# A nanobody against a Legionella acyl-CoA thioesterase

The nanobody covers a surface of Legionella acyl-CoA thioesterase made up of an exposed strand, neighbouring strands and loops, part of a helix and the N-terminal tail.

Target sequence: MLTEHPFPHEFSWTSEVRAHELDAQGIVNNAHYFCYFDHVRTLQMRALGFDWVQLSQKGFNLVLASAAIDFLKSLTAFDSFTIVSRLEPEGRIKLIFNQTIFNNQQELVCRGMNTVVCVDKARGKPISIDRLLCELRHFKCPTLLEVE

Starting nanobody: DVQLVESGGGLVNPGGSLRLSCAASGRTSSIYLTGWFRQAPGKEREFVVAIRPNGITSDAVSLEGRFTISRDNAKNTVYLQINSLRPEDTAVYYCASVRPREGVLVAYPDSYDYWGQGTLVTVSS

The two are predicted to dock like this:
């Protein structure tokens, strides 16, 4: 659980390329790597006990603030690949997902550094990671995070 | 079912090296991920390293360079090489494995389906 274990949190996901993900050249369209990363982040956060719907009902959203992606090798039809997604904090508000795609020959296919922040919808401002973890525990957050 | 048996633990001097083995038996073709955890006295079990059948590894950030995992598929055995041993490495070391799944939290003990009984490593102070 995200609130019970220290950072970093690493998630491993293995899949296979689907035919509809290929471009006219017969390789995975670069946009689909972005979709792979997004999907893996969603699965990783759910496995950590994050409930997207519950957090939204409390007035918070996780948003992707930035993404930096390196495309190093291509994937083709039915290639098997593994995504390793490592979640670490940076400063008070940033959740950094270091996401790396390997093919079945252990070659580096794609690398992403994807930054997520949690936003208070009513205030339009990021909240701290400590506040996010507190909200996920369903307890009242520490007073040092409250500005009345 | 899969059974895991660790071996190779013992007493070592600081700065020394040790190689632990994890022998798997049973339905071993169904292993997705094999990892090493350790539990020091009075502490919670912590992740060390893991390896996938395709050879891709994951390791704990704080242990960079001292812990190397490898595998011998013919023997259904995974190894943990521990170098530059320090007194804080004193712990019971556990081997664990994950049955096939789409995705897994690598460093979480609750993700692992099969566990060995552990082997004690003691580094003199």
């Amino acid at each position: 659980m995200l609130t019970e274990h220290p950072f970093p949190h690493e998630f491993s996901w293995t899949s296979e390329v689907r035919a509809h993900e290929l471009d006219a050249q017969g390789i995975v369209n670069n946009a689909h790597y972005f979709c792979y990363f997004d999907h893996v982040r969603t699965l990783q956060m759910r496995a950590l006990g994050f409930d997207w719907v519950q957090l939204s009902q409390k007035g918070f959203n996780l948003v992707l603030a930035s993404a930096a992606i390196d495309f190093l090798k291509s994937l083709t039809a039915f290639d098997s690949f593994t995504i390793v997604s490592r979640l670490e904090p940076e400063g008070r508000i940033k959740l950094i997902f270091n996401q790396t795609i390997f093919n079945n020959q252990q070659e580096l296919v794609c690398r992403g550094m994807n930054t997520v922040v949690c936003v208070d919808k009513a205030r339009g401002k990021p909240i701290s990671i400590d506040r996010l973890l507190c909200e996920l525990r369903h307890f009242k957050c520490p007073t040092l995070l409250e500005v009345e | 079912d899969v059974q895991l048996v660790e071996s190779g633990g013992g007493l070592v001097n600081p700065g020394g090296s040790l190689r632990l083995s994890c022998a798997a038996s049973g339905r071993t073709s169904s292993i997705y991920l094999t990892g090493w955890f350790r539990q020091a006295p009075g502490k919670e079990r912590e992740f060390v390293v893991a390896i996938r059948p395709n050879g891709i590894t994951s390791d704990a950030v704080s242990l960079e360079g001292r812990f190397t995992i490898s595998r011998d598929n013919a023997k259904n055995t995974v190894y943990l090489q521990i170098n530059s041993l320090r007194p804080e490495d004193t712990a019971v070391y556990y081997c664990a494995s994950v049955r096939p799944r789409e995705g897994v939290l690598v460093a979480y003990p609750d993700s692992y389906d099969y566990w060995g009984q552990g082997t004690l490593v003691t580094v003199s102070s």

Numbering is sequential along each chain and follows no antibody scheme. All structures and changes in binding described here are computed, and none has been checked by measurement.

The binder's CDR3 loop runs along the exposed strand, where Glu102, Val104 and Val106 form backbone hydrogen bonds with target Thr14, Ser12 and Glu10, respectively. Binder Leu105 lies against the strand and helix, and Tyr108 reaches the tail. From CDR2, Arg52 and Ser58 engage target Glu10, while Tyr32 of CDR1 meets target Ser12 and Thr14. Each mutant is built on and compared with the running best, initially the starting nanobody.

## 1. E102D/G103D/V104T

This mutant underperforms by a wide margin in silico. The edits alter the CDR3 stretch that pairs with target Ser12 and Thr14, and no reliable pose emerges. A side chain replacing glycine may restrict the loop, but the edits cannot be separated.

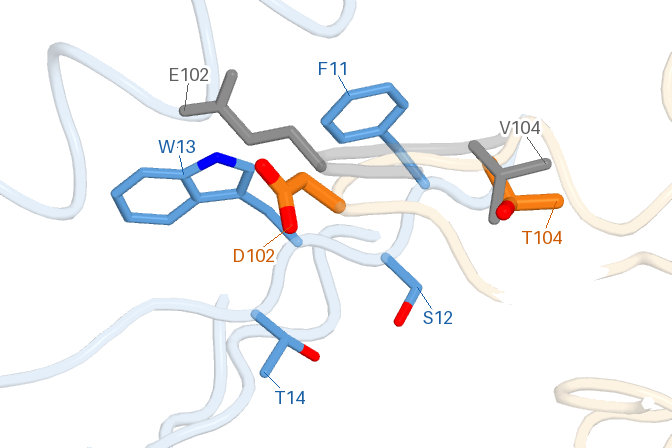
E102D and V104T beside target Phe11, Ser12, Trp13 and Thr14, with old side chains gray, new ones orange and target residues blue. These views use one predicted model apiece and draw its polar contacts as dashes; a bond that most other predictions lack is treated as absent in the text.

## 2. I56E/S58H/Y108L

The combination is predicted to be strongly deleterious. Binder Ile56 had rested on target Thr82, Phe102 and Gln106, Ser58 had hydrogen-bonded to target Glu10, and Tyr108 had bonded to target Met1 and His9. With all of these disturbed, the model cannot place the binder confidently.

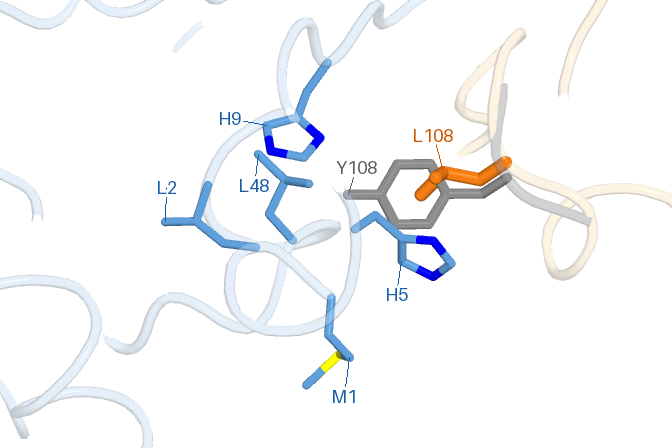
Y108L, laid onto the earlier design's pose, with target Met1, His5, His9 and Leu48.

## 3. L105F

L105F falls far below the running best in silico. Binder Leu105 fits against target Phe11, Ala47 and Leu48, whereas phenylalanine yields no dependable pose. Both are hydrophobic, so the flat, larger ring may be the wrong shape.

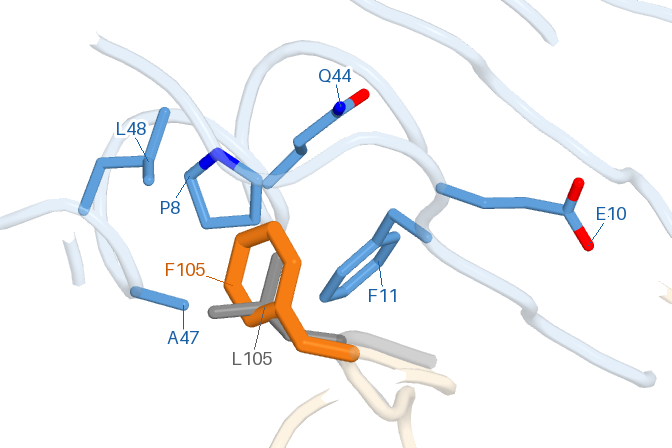
L105F among target Phe11, Ala47 and Leu48.

## 4. D113N

D113N is predicted to be beneficial and becomes the running best. Neither residue at this CDR3 position makes lasting contact with the target. The edit removes a negative charge, but the contacts do not explain the gain.

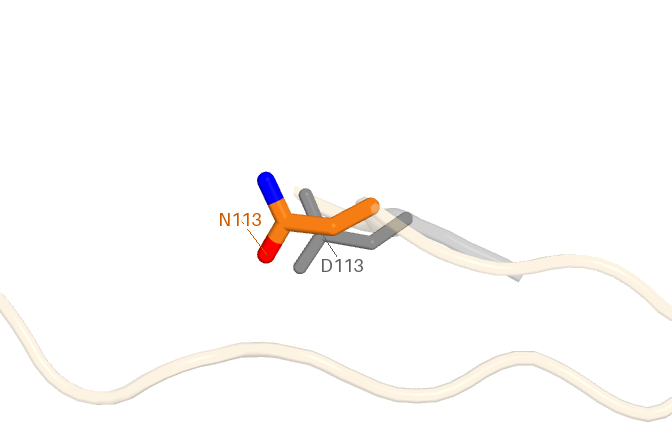
D113N, with no target residue close enough to be drawn.

## 5. L105Y

Tyrosine at position 105 underperforms severely in silico. As with phenylalanine, no convincing pose replaces leucine's fit against target Phe11, Ala47 and Leu48, again suggesting that a ring suits this patch poorly.

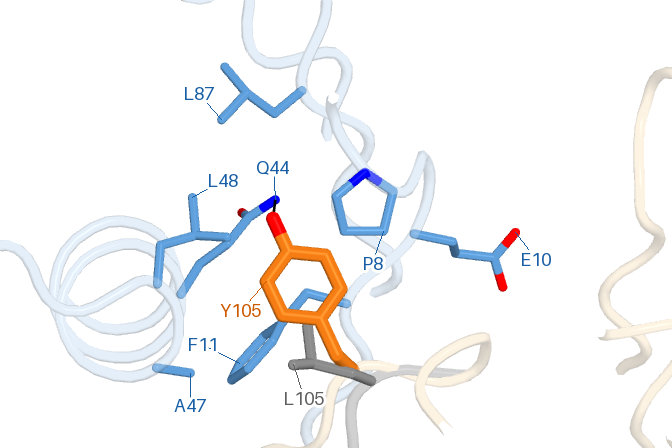
L105Y near target Phe11, Gln44, Ala47 and Leu48.

## 6. V106A

A large loss is predicted for V106A. Binder Val106 pairs with the backbone of target Glu10 and leans on Glu10 and Ser12; with alanine, the pose is uncertain. Valine's branched side chain probably supplies both packing and a preference for the extended shape that pairing requires.

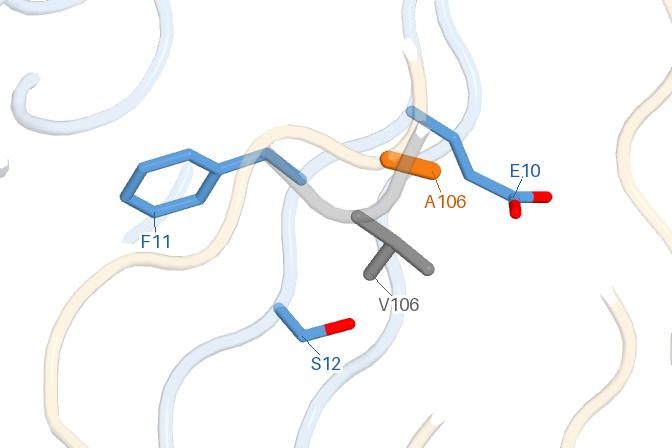
V106A opposite target Glu10, Phe11 and Ser12.

## 7. D59E/A107N

D59E/A107N outperforms in silico, and both edits enter the running best. Neither position had a persistent contact. Binder Asn107 now hydrogen-bonds to the backbone of target Pro8 and Glu10, while Glu59 only grazes target Arg86 and Tyr32 stops packing against target Thr14. The new amide bonds are the likelier benefit, although neither edit is tested alone.

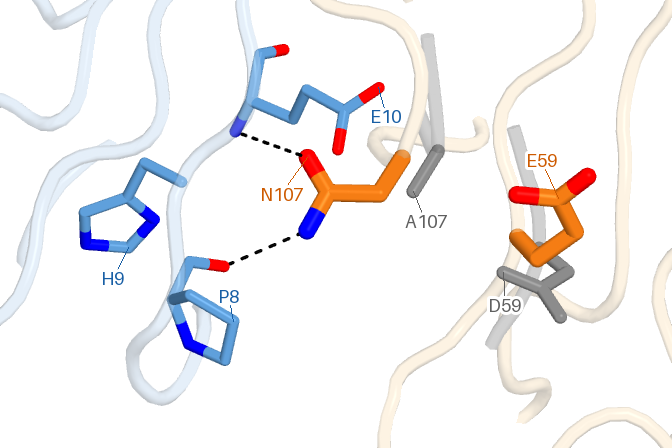
D59E/A107N, shown with target Pro8, His9 and Glu10.

## 8. P100K/Y108R

This pair is predicted to be neutral and is not retained. Binder Arg108 gives up tyrosine's hydrogen bonds to target Met1 and His9 and its packing on Leu48, instead bonding to His5 and lying against Met1 and His5. Position 100 stays clear of the target. Binder Tyr32 regains its packing on target Thr14, while Glu102 loses its backbone bond there; gains and losses may cancel.

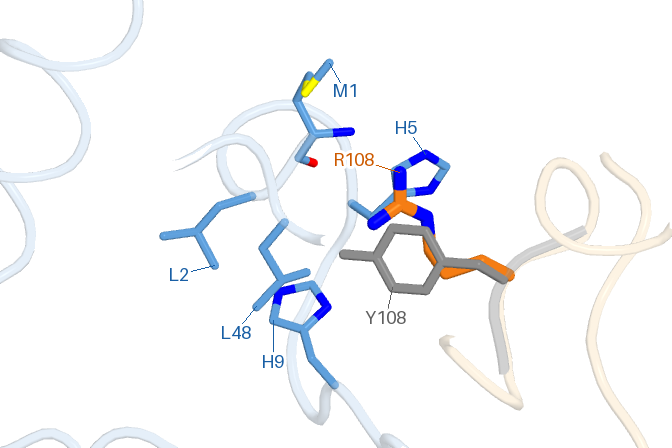
Y108R with target Met1, His5, His9 and Leu48.

## 9. Y32L/L105W

Y32L/L105W underperforms heavily in silico. Binder Leu32 cannot make tyrosine's hydrogen bond to target Thr14. Trp105 spreads onto target Pro8, His9, Glu10 and Gln44, but the pose shifts: binder Tyr108 loses its hold on target His5 and His9, and Glu102 bonds to target Trp13 instead of Thr14. Either edit could be responsible, and the broader contact does not compensate.

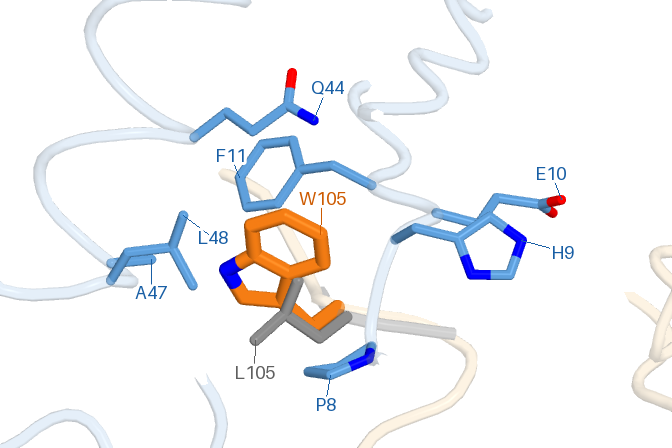
L105W amid target Pro8, Phe11, Gln44, Ala47 and Leu48.

## 10. V106F/N107Y

These edits are predicted to be highly deleterious. Rings replace the valine and asparagine that hold the binder against target Pro8, Glu10 and Ser12, and no credible pose remains. Crowding along the strand is a plausible cause.

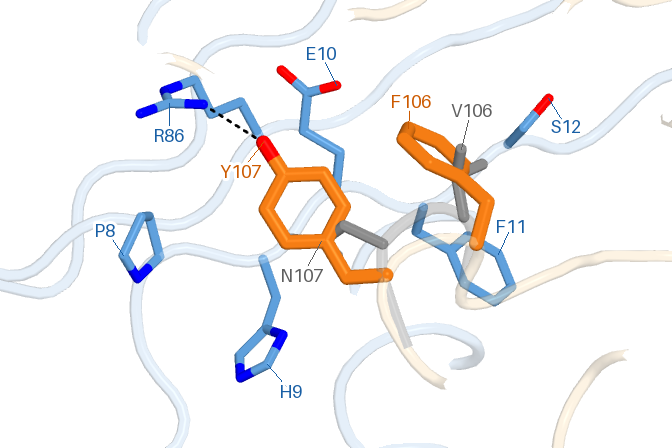
V106F/N107Y alongside target Pro8, Glu10, Ser12 and Arg86.

## 11. S58N/N107A

The mutant trails the running best badly in silico. Binder Ser58 and Asn107 had both bonded to target Glu10, and their replacement leaves the pose unresolved. Earlier designs docked with Ala107, which casts suspicion on S58N without isolating it.

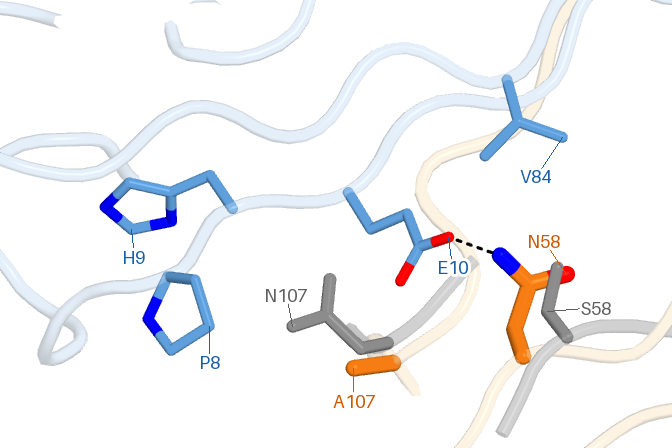
S58N/N107A near target Pro8, His9, Glu10 and Val84.

## 12. S58G

S58G is predicted to be sharply deleterious. Glycine only brushes target Glu10, losing serine's hydrogen bond, although binder Tyr32 recovers its packing on target Thr14. This single edit suggests that the small hydroxyl is an important partner for the target's carboxylate.

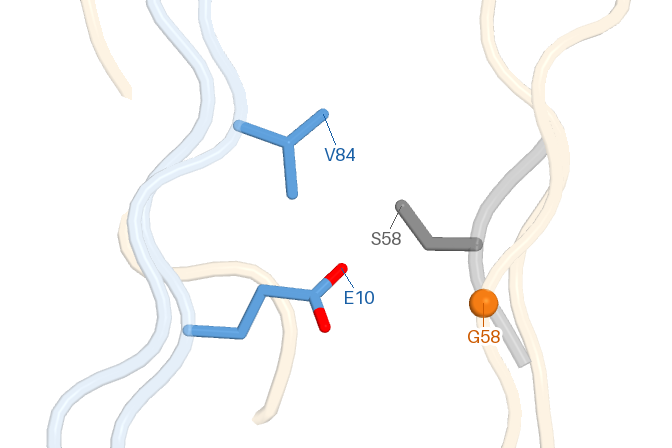
S58G beside target Glu10 and Val84.

## 13. P100K

Alone, P100K makes no appreciable difference in silico and is set aside. Neither proline nor lysine engages the target. The exchange at target Thr14 seen in mutant 8 recurs, with binder Tyr32 packing gained and the Glu102 bond lost. Comparing the two mutants suggests that Y108R is also roughly neutral here.

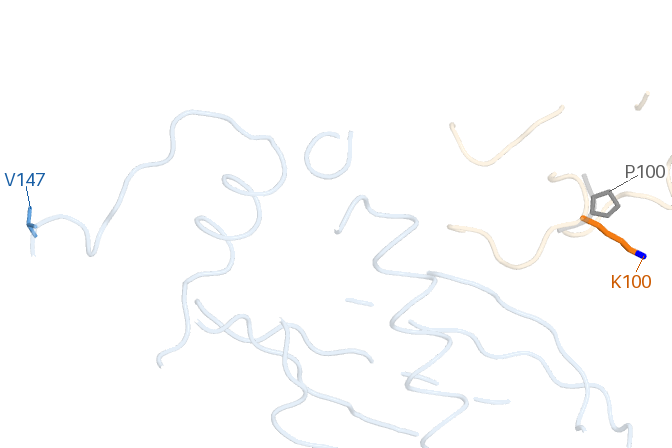
P100K with target Val147.

## 14. S58L/P100K/Y108R

This triple mutant underperforms greatly in silico. It differs from the neutral mutant 8 only by S58L, which implicates that edit. Binder Leu58 touches target Val84 but cannot hydrogen-bond to Glu10. Nearby, binder Arg52 loses its bond to target Ser12, and Asn54 switches from target Thr82 to Asn104. Hydrophobic contact appears to be no substitute for serine's hydroxyl.

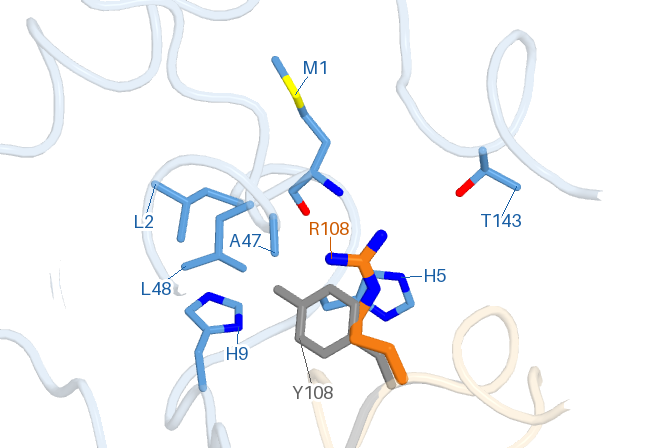
Y108R near target Met1, His5, His9 and Leu48.

## 15. L105N

A steep decline is predicted for L105N. Asparagine merely skims target Glu10, Phe11 and Ala47, where leucine had nestled against Phe11, Ala47 and Leu48. The amide is similar in size but polar, so this patch seems to require hydrophobicity as well as shape.

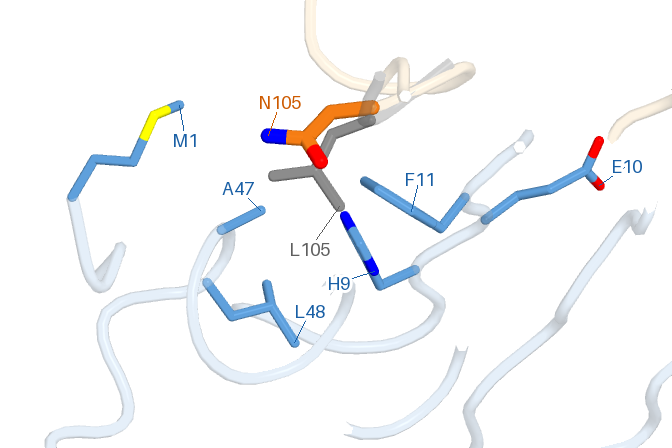
L105N facing target Glu10, Phe11, Ala47 and Leu48.

## 16. G103V/L105G

G103V/L105G is predicted to be severely deleterious. It adds bulk where binder Gly103 passes close to target Phe11, Ser12 and Trp13, and removes leucine's hydrophobic contacts. No trustworthy pose results, and either edit could account for that.

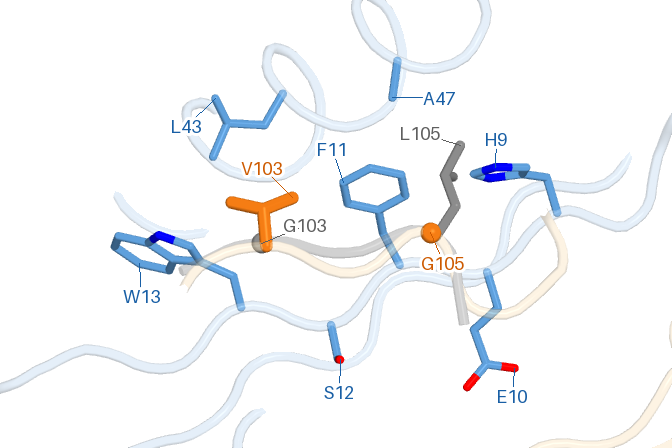
G103V/L105G with target Phe11, Ser12, Trp13 and Ala47.

## 17. V104I

V104I underperforms in silico, though less dramatically. Isoleucine keeps valine's backbone hydrogen bond with target Ser12, so the contacts leave the cost of the added carbon unexplained.

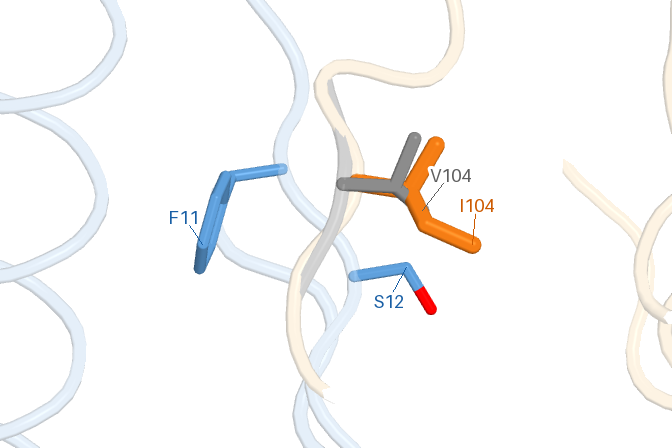
V104I next to target Phe11 and Ser12.

## 18. P53D/E59D/Y108R

This mutant outperforms in silico and becomes the running best. Binder Asp53 makes no sustained contact, and restoring Asp59 removes the light touch on target Arg86. Arg108 hydrogen-bonds to and rests on target His5, giving up tyrosine's other partners. At target Thr14, Tyr32 packing again replaces the Glu102 bond. Y108R appeared neutral earlier, so the gain may involve the CDR2 edits, but the contacts do not identify its source.

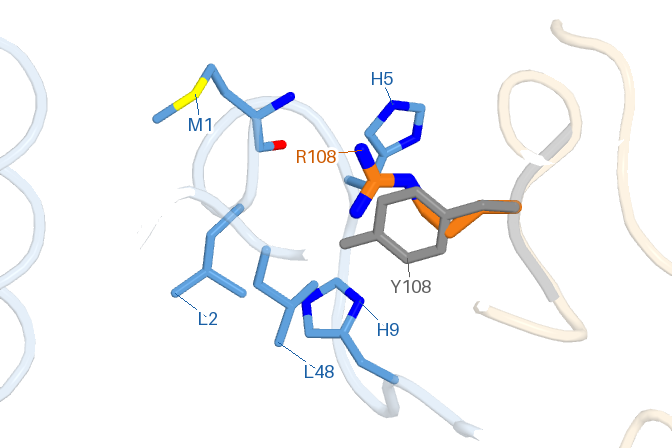
Y108R beside target Met1, His5, His9 and Leu48.

## What the target wants from a binder

The best design overall carries P53D/A107N/Y108R/D113N and is predicted to outperform the starting nanobody by a large margin, with a confidently modelled interface.

Final nanobody: DVQLVESGGGLVNPGGSLRLSCAASGRTSSIYLTGWFRQAPGKEREFVVAIRDNGITSDAVSLEGRFTISRDNAKNTVYLQINSLRPEDTAVYYCASVRPREGVLVNRPDSYNYWGQGTLVTVSS

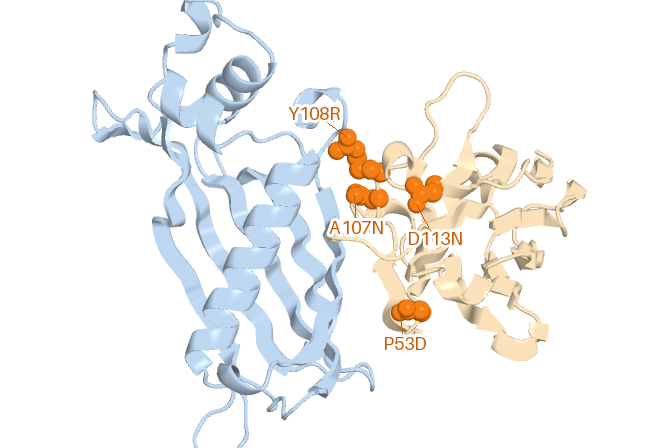
The final complex, with the target pale blue, the binder pale orange and side chains that differ from the start as orange spheres.

The predictions favor a CDR3 that pairs with the target's exposed strand through Val104 and Val106, with Asn107 adding hydrogen bonds to the backbone of target Pro8 and Glu10. Binder position 105 calls for leucine against target Phe11, Ala47 and Leu48. Position 108 accepts tyrosine or arginine near target His5, and position 100 tolerates lysine.

In CDR2, the predictions favor the small hydroxyl of Ser58 for target Glu10. The final model also retains binder Arg52's salt bridge to that glutamate, Ile56 against target Phe102 and Tyr32 at target Ser12 and Thr14, though none is tested alone. Binder Asp53 and Asn113 accompany predicted gains without direct contact.

The changes to avoid, by these predictions, are rings or a polar amide at binder position 105, alanine at 106, isoleucine at 104 and loss of the serine at 58. Replacing Gly103 or enlarging Val106 is also suspect, although that evidence comes only from combined edits.